The target was dynein light chain: MSMQPVLKASDISPELKNDIFAISLKAVQEFSLEREIAGVVKKELDVKHGSTWHVIVGRSFGSYVTHEKGHFMYYYIGQLAFLVFKTA

The starting binder was a nanobody (VHH): EVQLAESGGGLVEPGGSLRLSCAASGRTSGIVRMGWGRQAPGKQRELVATITILGFPKYVDSVKGRFTISRDNAKNTVYLQMNSLKPEDTAVYYCNALQSIGDDENEDSWGQGTQVTVSS

A model of the two together, with the target as the first chain:
Amino acid sequence: MSMQPVLKASDISPELKNDIFAISLKAVQEFSLEREIAGVVKKELDVKHGSTWHVIVGRSFGSYVTHEKGHFMYYYIGQLAFLVFKTA
Amino acid sequence: EVQLAESGGGLVEPGGSLRLSCAASGRTSGIVRMGWGRQAPGKQRELVATITILGFPKYVDSVKGRFTISRDNAKNTVYLQMNSLKPEDTAVYYCNALQSIGDDENEDSWGQGTQVTVSS
């Protein structure tokens, strides 16, 4: 299923944004459980961009987080919301 | 424990090709990246190609365009297609697996190595 990500909020460089979208699109192709999607996105980001990344995936959630400058994205792929951010 | 079994090394002429394979077995859960390192005589081992569990590859500049890494997730196997081989590619090639061990810590595992020799 081909779905275009929809960015809702961010503090992120264009290069890192593109990486996060690419990783997330591949993850939803390969996994259907929200926990599995969140896990693989987190692990991919830690490997490529260093720790420590945090990923929440779901259809409905509130959040309030503190993040490292330039390392925050909130976006949708289909009905799934993704909250992705890095802490030191 | 993860076990890594390499194959595909050998002697090849400059300009030739080889395909390395590495099968991972044992405790393979938690593997986040697999790859290939090489160690030439008198040099330190260097990672030259890696691939993540979602299939995103990364290469050092000296092999870009000539080497291709791929992964068969169903078989826990990675392949390194080496084309346009040069004498400086001569080295022992080691399969590598990076495994998450929790608390943002990772542990490398390495295979026994397979010799690749490029000479006329």

The site lay mostly on the target's helices, where nonpolar A22, I23, A27, V40 and V47 sat among charged residues. The binder's CDR2 loop hydrogen-bonded to target E44 and laid L54 and F56 against this surface, with CDR1 and CDR3 adding contacts nearby. Numbering is sequential along each chain, and all edited residues are the binder's. All structures and outcomes were computed predictions, without experimental confirmation.

## Design 1: positions 52 and 56

T52->Y replaced a hydrogen-bond partner of target E44, and F56->Y a ring resting on target A22, I23 and K26. This binder was predicted to stick far worse than the starting design. No reliable binding mode emerged; crowding at 52 or an ill-placed hydroxyl at 56 could have been responsible.

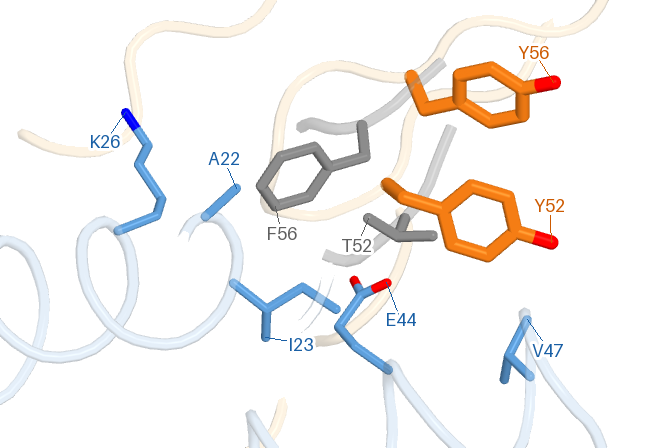
F56->Y and T52->Y, with old side chains gray, new ones orange, and target A22, I23, K26, E44 and V47 blue. Dashes in these pictures mark polar contacts in a single prediction; the discussion ignores those that don't recur across predictions.

## Design 2: positions 52 and 106

T52->S removed a methyl group beside target E44, while N106->Y enlarged a CDR3 residue with no lasting contact. Predicted binding improved, and this became the current lead. S52 kept the hydrogen bond, Y106 packed against and hydrogen-bonded to target D46, and binder L98 reached target V47. Tyrosine's reach may have helped, though neither edit was tested alone.

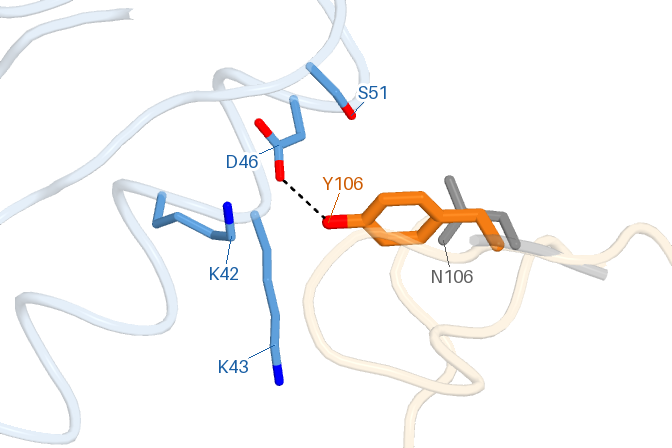
N106->Y beside target K42, K43, D46 and S51.

## Design 3: positions 54 and 56

L54->S shortened a leucine nestled among target K26, A27, E30, V40 and E44, and F56->M removed the ring near target I23. Modelled affinity fell far below the current lead's. The binder found no convincing placement, plausibly for lack of well-fitted nonpolar surface.

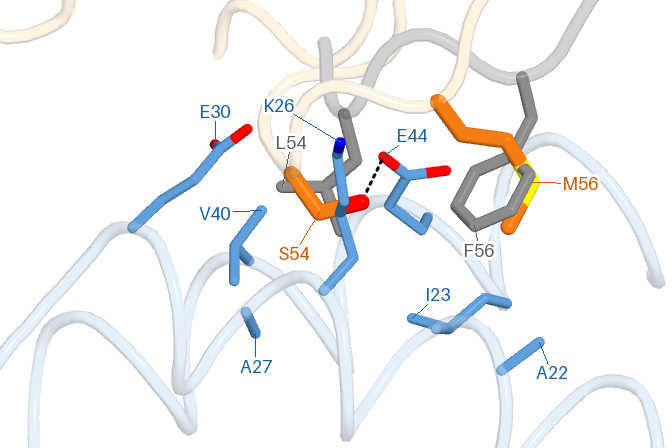
L54->S and F56->M near target I23, K26, A27, V40 and E44.

## Design 4: positions 57 and 99

P57->I in CDR2 and Q99->L in CDR3 changed residues that did not consistently touch the target. Predicted binding went up, and both edits were carried forward. Neither new residue made steady contact, although binder I53 now met target K43. The contacts did not clearly explain the gain.

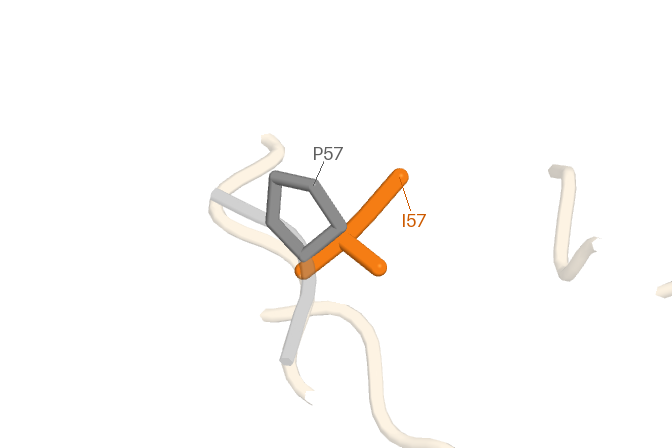
P57->I, with no target residue near enough to draw.

## Design 5: position 53

I53->Y replaced a side chain lying against target V40 and K43. This binder was predicted to hold better than the current lead and took its place. Y53 kept the backbone hydrogen bond to target E44, packed against target F31 and V40, and hydrogen-bonded to target E30, which binder L54 no longer touched. Binder S100 met target K43, and binder D104 formed a salt bridge with target K42. A ring with a polar tip apparently suited this nonpolar patch with its acidic edge.

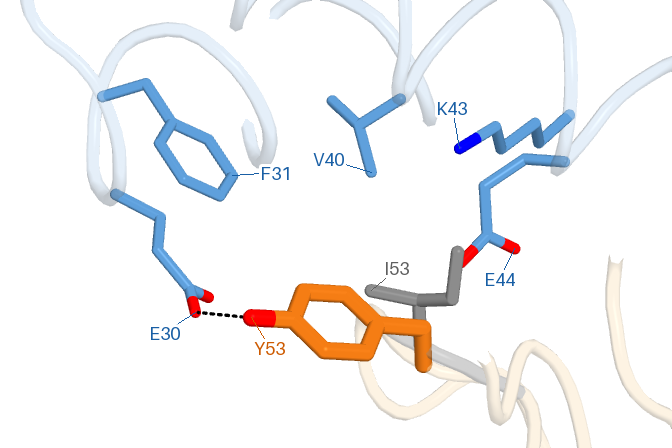
I53->Y among target E30, F31, V40, K43 and E44.

## Design 6: positions 52 and 98

S52->N altered the hydrogen-bond partner of target E44, and L98->D the leucine against target V47. Computed binding weakened greatly relative to the current lead, leaving no dependable complex. Asparagine may have fitted poorly, or aspartate's charge may have been unwelcome beside valine.

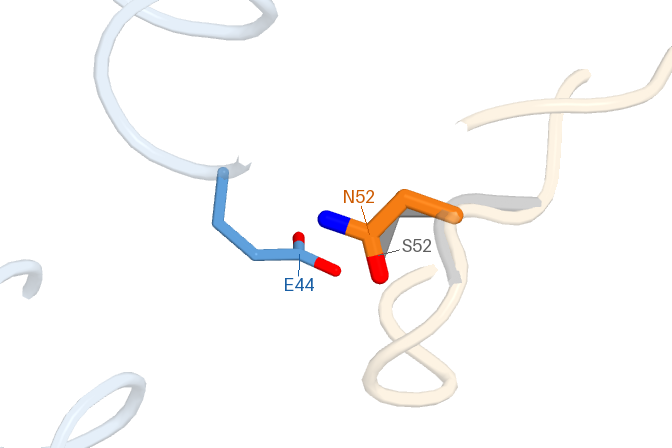
S52->N near target E44, laid onto the earlier design's pose.

## Design 7: positions 54 and 56

L54->K put a charge where leucine met target A27 and V40, while F56->M replaced the ring over target A22, I23 and K26. The pair left predicted affinity far lower and the binder's position uncertain. Burying lysine was probably costly despite nearby glutamates, but methionine's share was unknown.

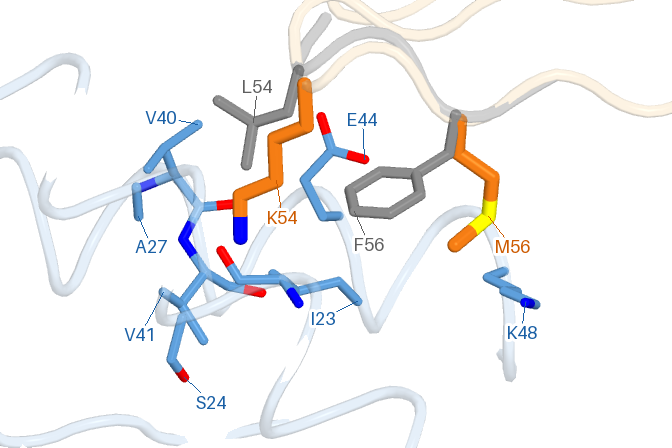
L54->K and F56->M overlaid on the earlier pose, near target I23, A27, V40 and E44.

## Design 8: positions 52 and 53

S52->G removed the hydroxyl bonded to target E44, and Y53->K the ring contacting target E30, F31 and V40. Predicted binding went down sharply. Both new residues only grazed target E44, binder L54 lost its backbone bond to it, and binder S100 left target K43. The hydrogen-bond network around E44 seemed to have loosened.

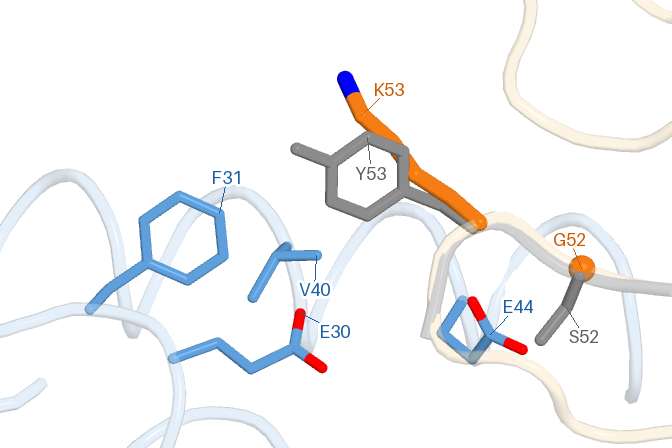
Y53->K and S52->G with target E30, F31, V40 and E44.

## Design 9: positions 33 and 54

R33->M changed a CDR1 arginine that by now lay against target V47, and L54->Q put an amide where leucine met target A27 and V40. This binder was expected to stick far worse than the current lead. It had no trustworthy placement; either lost charge at 33 or added polarity at 54 might account for that.

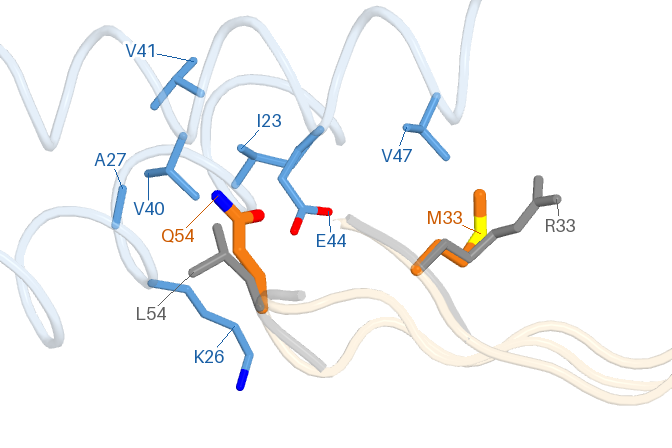
L54->Q and R33->M superimposed on the earlier pose, with target A27, V40, E44 and V47.

## Design 10: position 54

L54->F enlarged the leucine between target K26, A27, V40 and E44. Predicted binding was greatly weakened. F54 kept those contacts and added target I23, but binder Y53, L98 and D104 lost their packing against target F31, V47 and T52, respectively. The ring probably gained room at the expense of the wider fit.

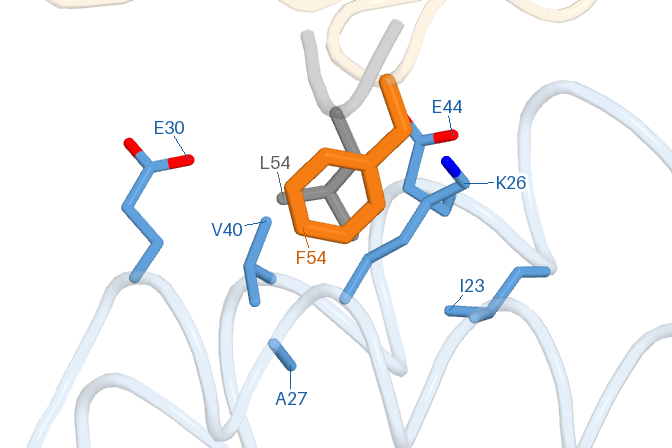
L54->F amid target I23, K26, A27, V40 and E44.

## Design 11: positions 33 and 54

R33->L shortened the residue on target V47, and L54->I moved the branch point of the side chain against target A27 and V40. Modelled affinity ended far below the current lead's, with no well-defined complex. Isoleucine's shape may have mattered, but the arginine's loss could have sufficed.

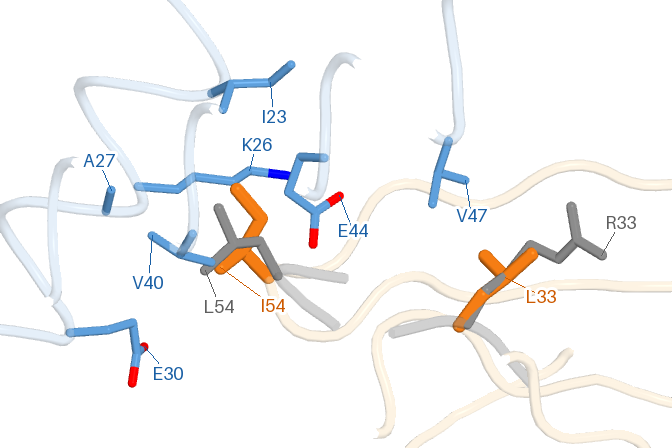
L54->I and R33->L beside target A27, V40, E44 and V47.

## Design 12: position 56

F56->I replaced the ring spanning target A22, I23 and K26. With this edit, predicted binding went down. I56 still touched target I23 and K26 but missed A22, suggesting that the broader ring covered this helix better.

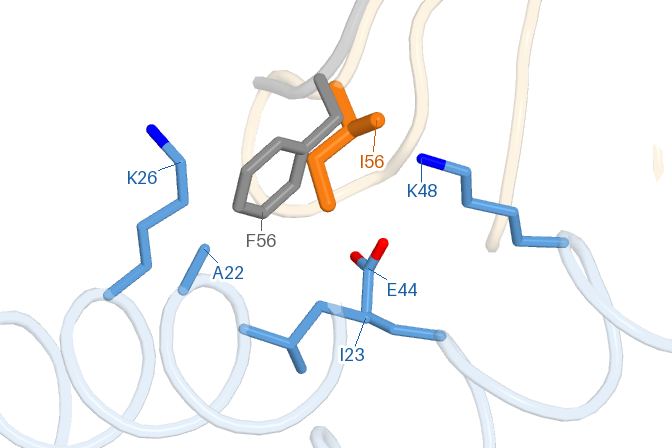
F56->I near target A22, I23 and K26.

## Design 13: position 33

R33->L, now alone, replaced the arginine against target V47. The binder was predicted to hold far less well than the current lead and could not be placed reliably. Arginine's length or charge apparently mattered, although its modest contact did not explain so large a loss.

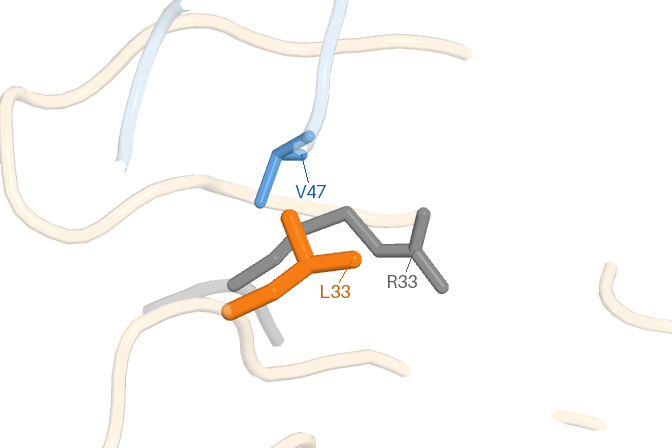
R33->L with target V47.

## Design 14: positions 53 and 106

Y53->A removed the side chain reaching target E30, F31 and V40, and Y106->F the hydroxyl of the tyrosine bonded to target D46. Computed binding weakened severely. A53 kept only its backbone bond to target E44, F106 lay against target D46 and V47 without a hydrogen bond, and binder R33 left V47. The loss of either tyrosine could have contributed.

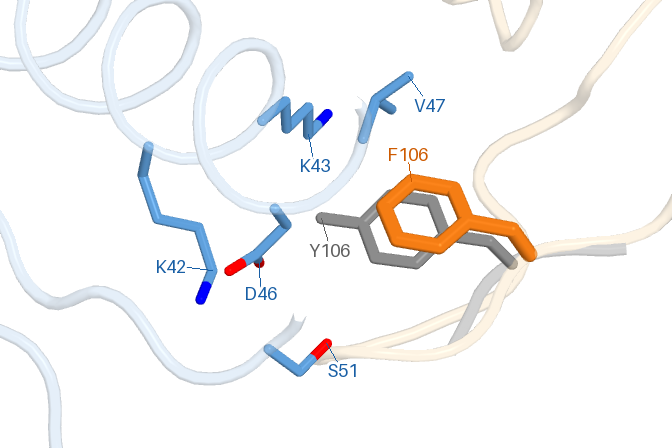
Y106->F beside target K42, K43, D46 and V47.

## Design 15: position 54

L54->Y placed a phenol where leucine touched target K26, A27, V40 and E44. It left predicted affinity far lower. Y54 added hydrogen bonds to target K26 and E30, but binder Y53 lost target F31, and binder F56 traded target A22 and K26 for K48. As with phenylalanine, bulk seemed to displace the neighbours.

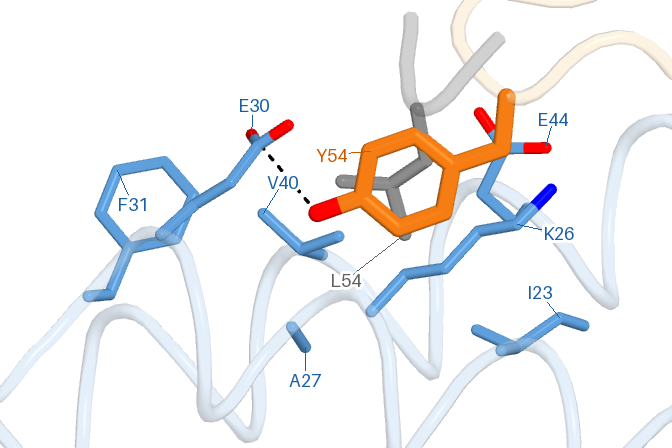
L54->Y among target K26, A27, E30, F31 and E44.

## Design 16: positions 53 and 54

Y53->R and L54->E introduced charges where tyrosine had touched target F31 and leucine target A27, both also meeting target V40. Predicted binding dropped steeply, and no credible arrangement remained. Glutamate may have been repelled by target E30 and E44, while arginine may have poorly replaced the ring.

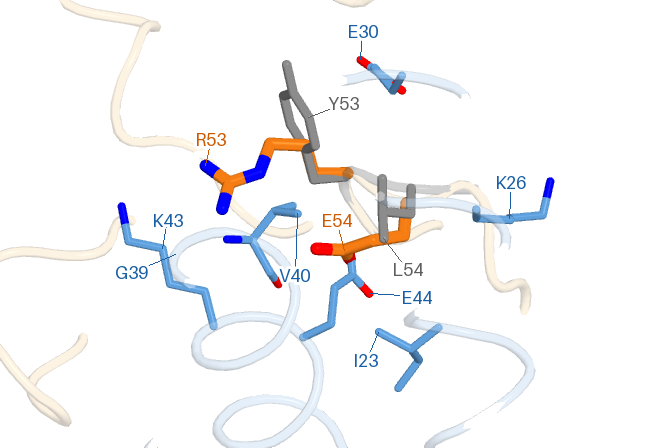
L54->E and Y53->R laid onto the earlier pose, near target K26, E30, V40 and E44.

## Design 17: positions 32 and 56

V32->G removed the side chain against target K43 and V47, and F56->H made the ring on target A22, I23 and K26 more polar. This binder was predicted to stick far worse than the current lead. Its position was unresolved, perhaps because both edits sacrificed nonpolar packing.

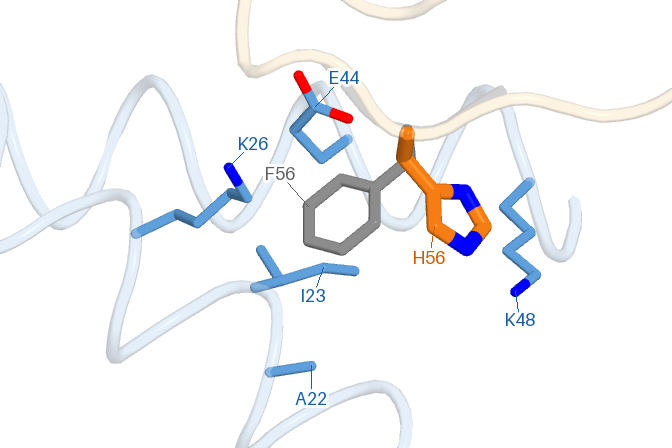
F56->H overlaid on the earlier pose, beside target A22, I23 and K26.

## Design 18: positions 32 and 104

V32->M lengthened the residue on target K43 and V47. D104->E extended an aspartate that paired with target K42, hydrogen-bonded to target S51 and T52, and lay near like-charged target D46. Predicted binding was essentially unchanged, so the current lead stayed. M32 touched target K43 and E44, E104 retained only target T52, and binder Y106 gained target V47. New packing or eased repulsion may have offset the lost salt bridge.

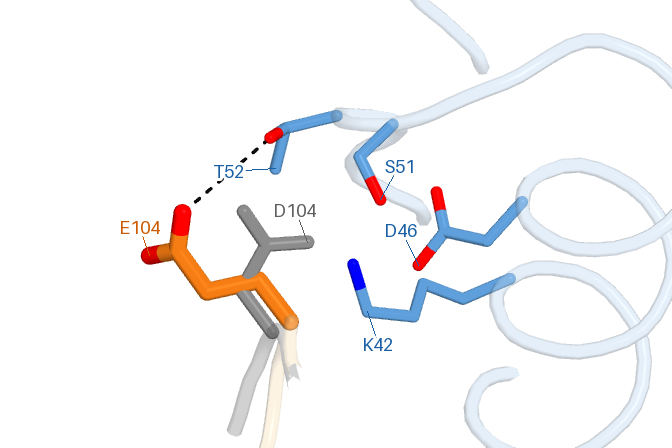
D104->E with target K42, D46, S51 and T52.

## The final design and its interface

Design 5 was best overall, with far better predicted binding than the start. It carried T52->S, I53->Y, P57->I, Q99->L and N106->Y.

Its sequence was: EVQLAESGGGLVEPGGSLRLSCAASGRTSGIVRMGWGRQAPGKQRELVATISYLGFIKYVDSVKGRFTISRDNAKNTVYLQMNSLKPEDTAVYYCNALLSIGDDEYEDSWGQGTQVTVSS

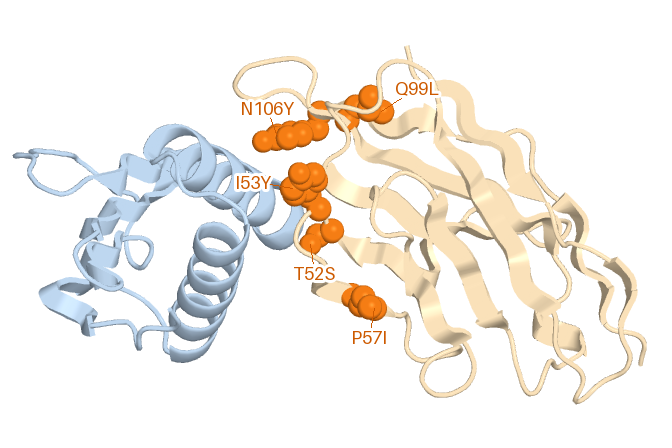
The final complex, with the target pale blue, the binder pale orange, and side chains that differ from the start as orange spheres.

The predictions favored a CDR2 loop anchored on target E44 by a small hydroxyl residue at 52 and the backbone at 53 and 54. They preferred tyrosine at 53 for target E30, F31 and V40, leucine at 54 between target A27 and V40, and phenylalanine at 56 across target A22, I23 and K26. Around this core, binder V32, R33 and L98 covered target V47, while binder D104 and Y106 offered an acid to target K42 and a hydroxyl-bearing ring to target D46.

Single edits argued against aromatic rings at 54, leucine at 33 and, less strongly, isoleucine at 56. Paired edits suggested also avoiding polar or charged residues at 54, small or basic ones at 53, and glycine or larger side chains at 52. In these predictions, extra contacts at one position did not pay when neighbouring residues lost their fit.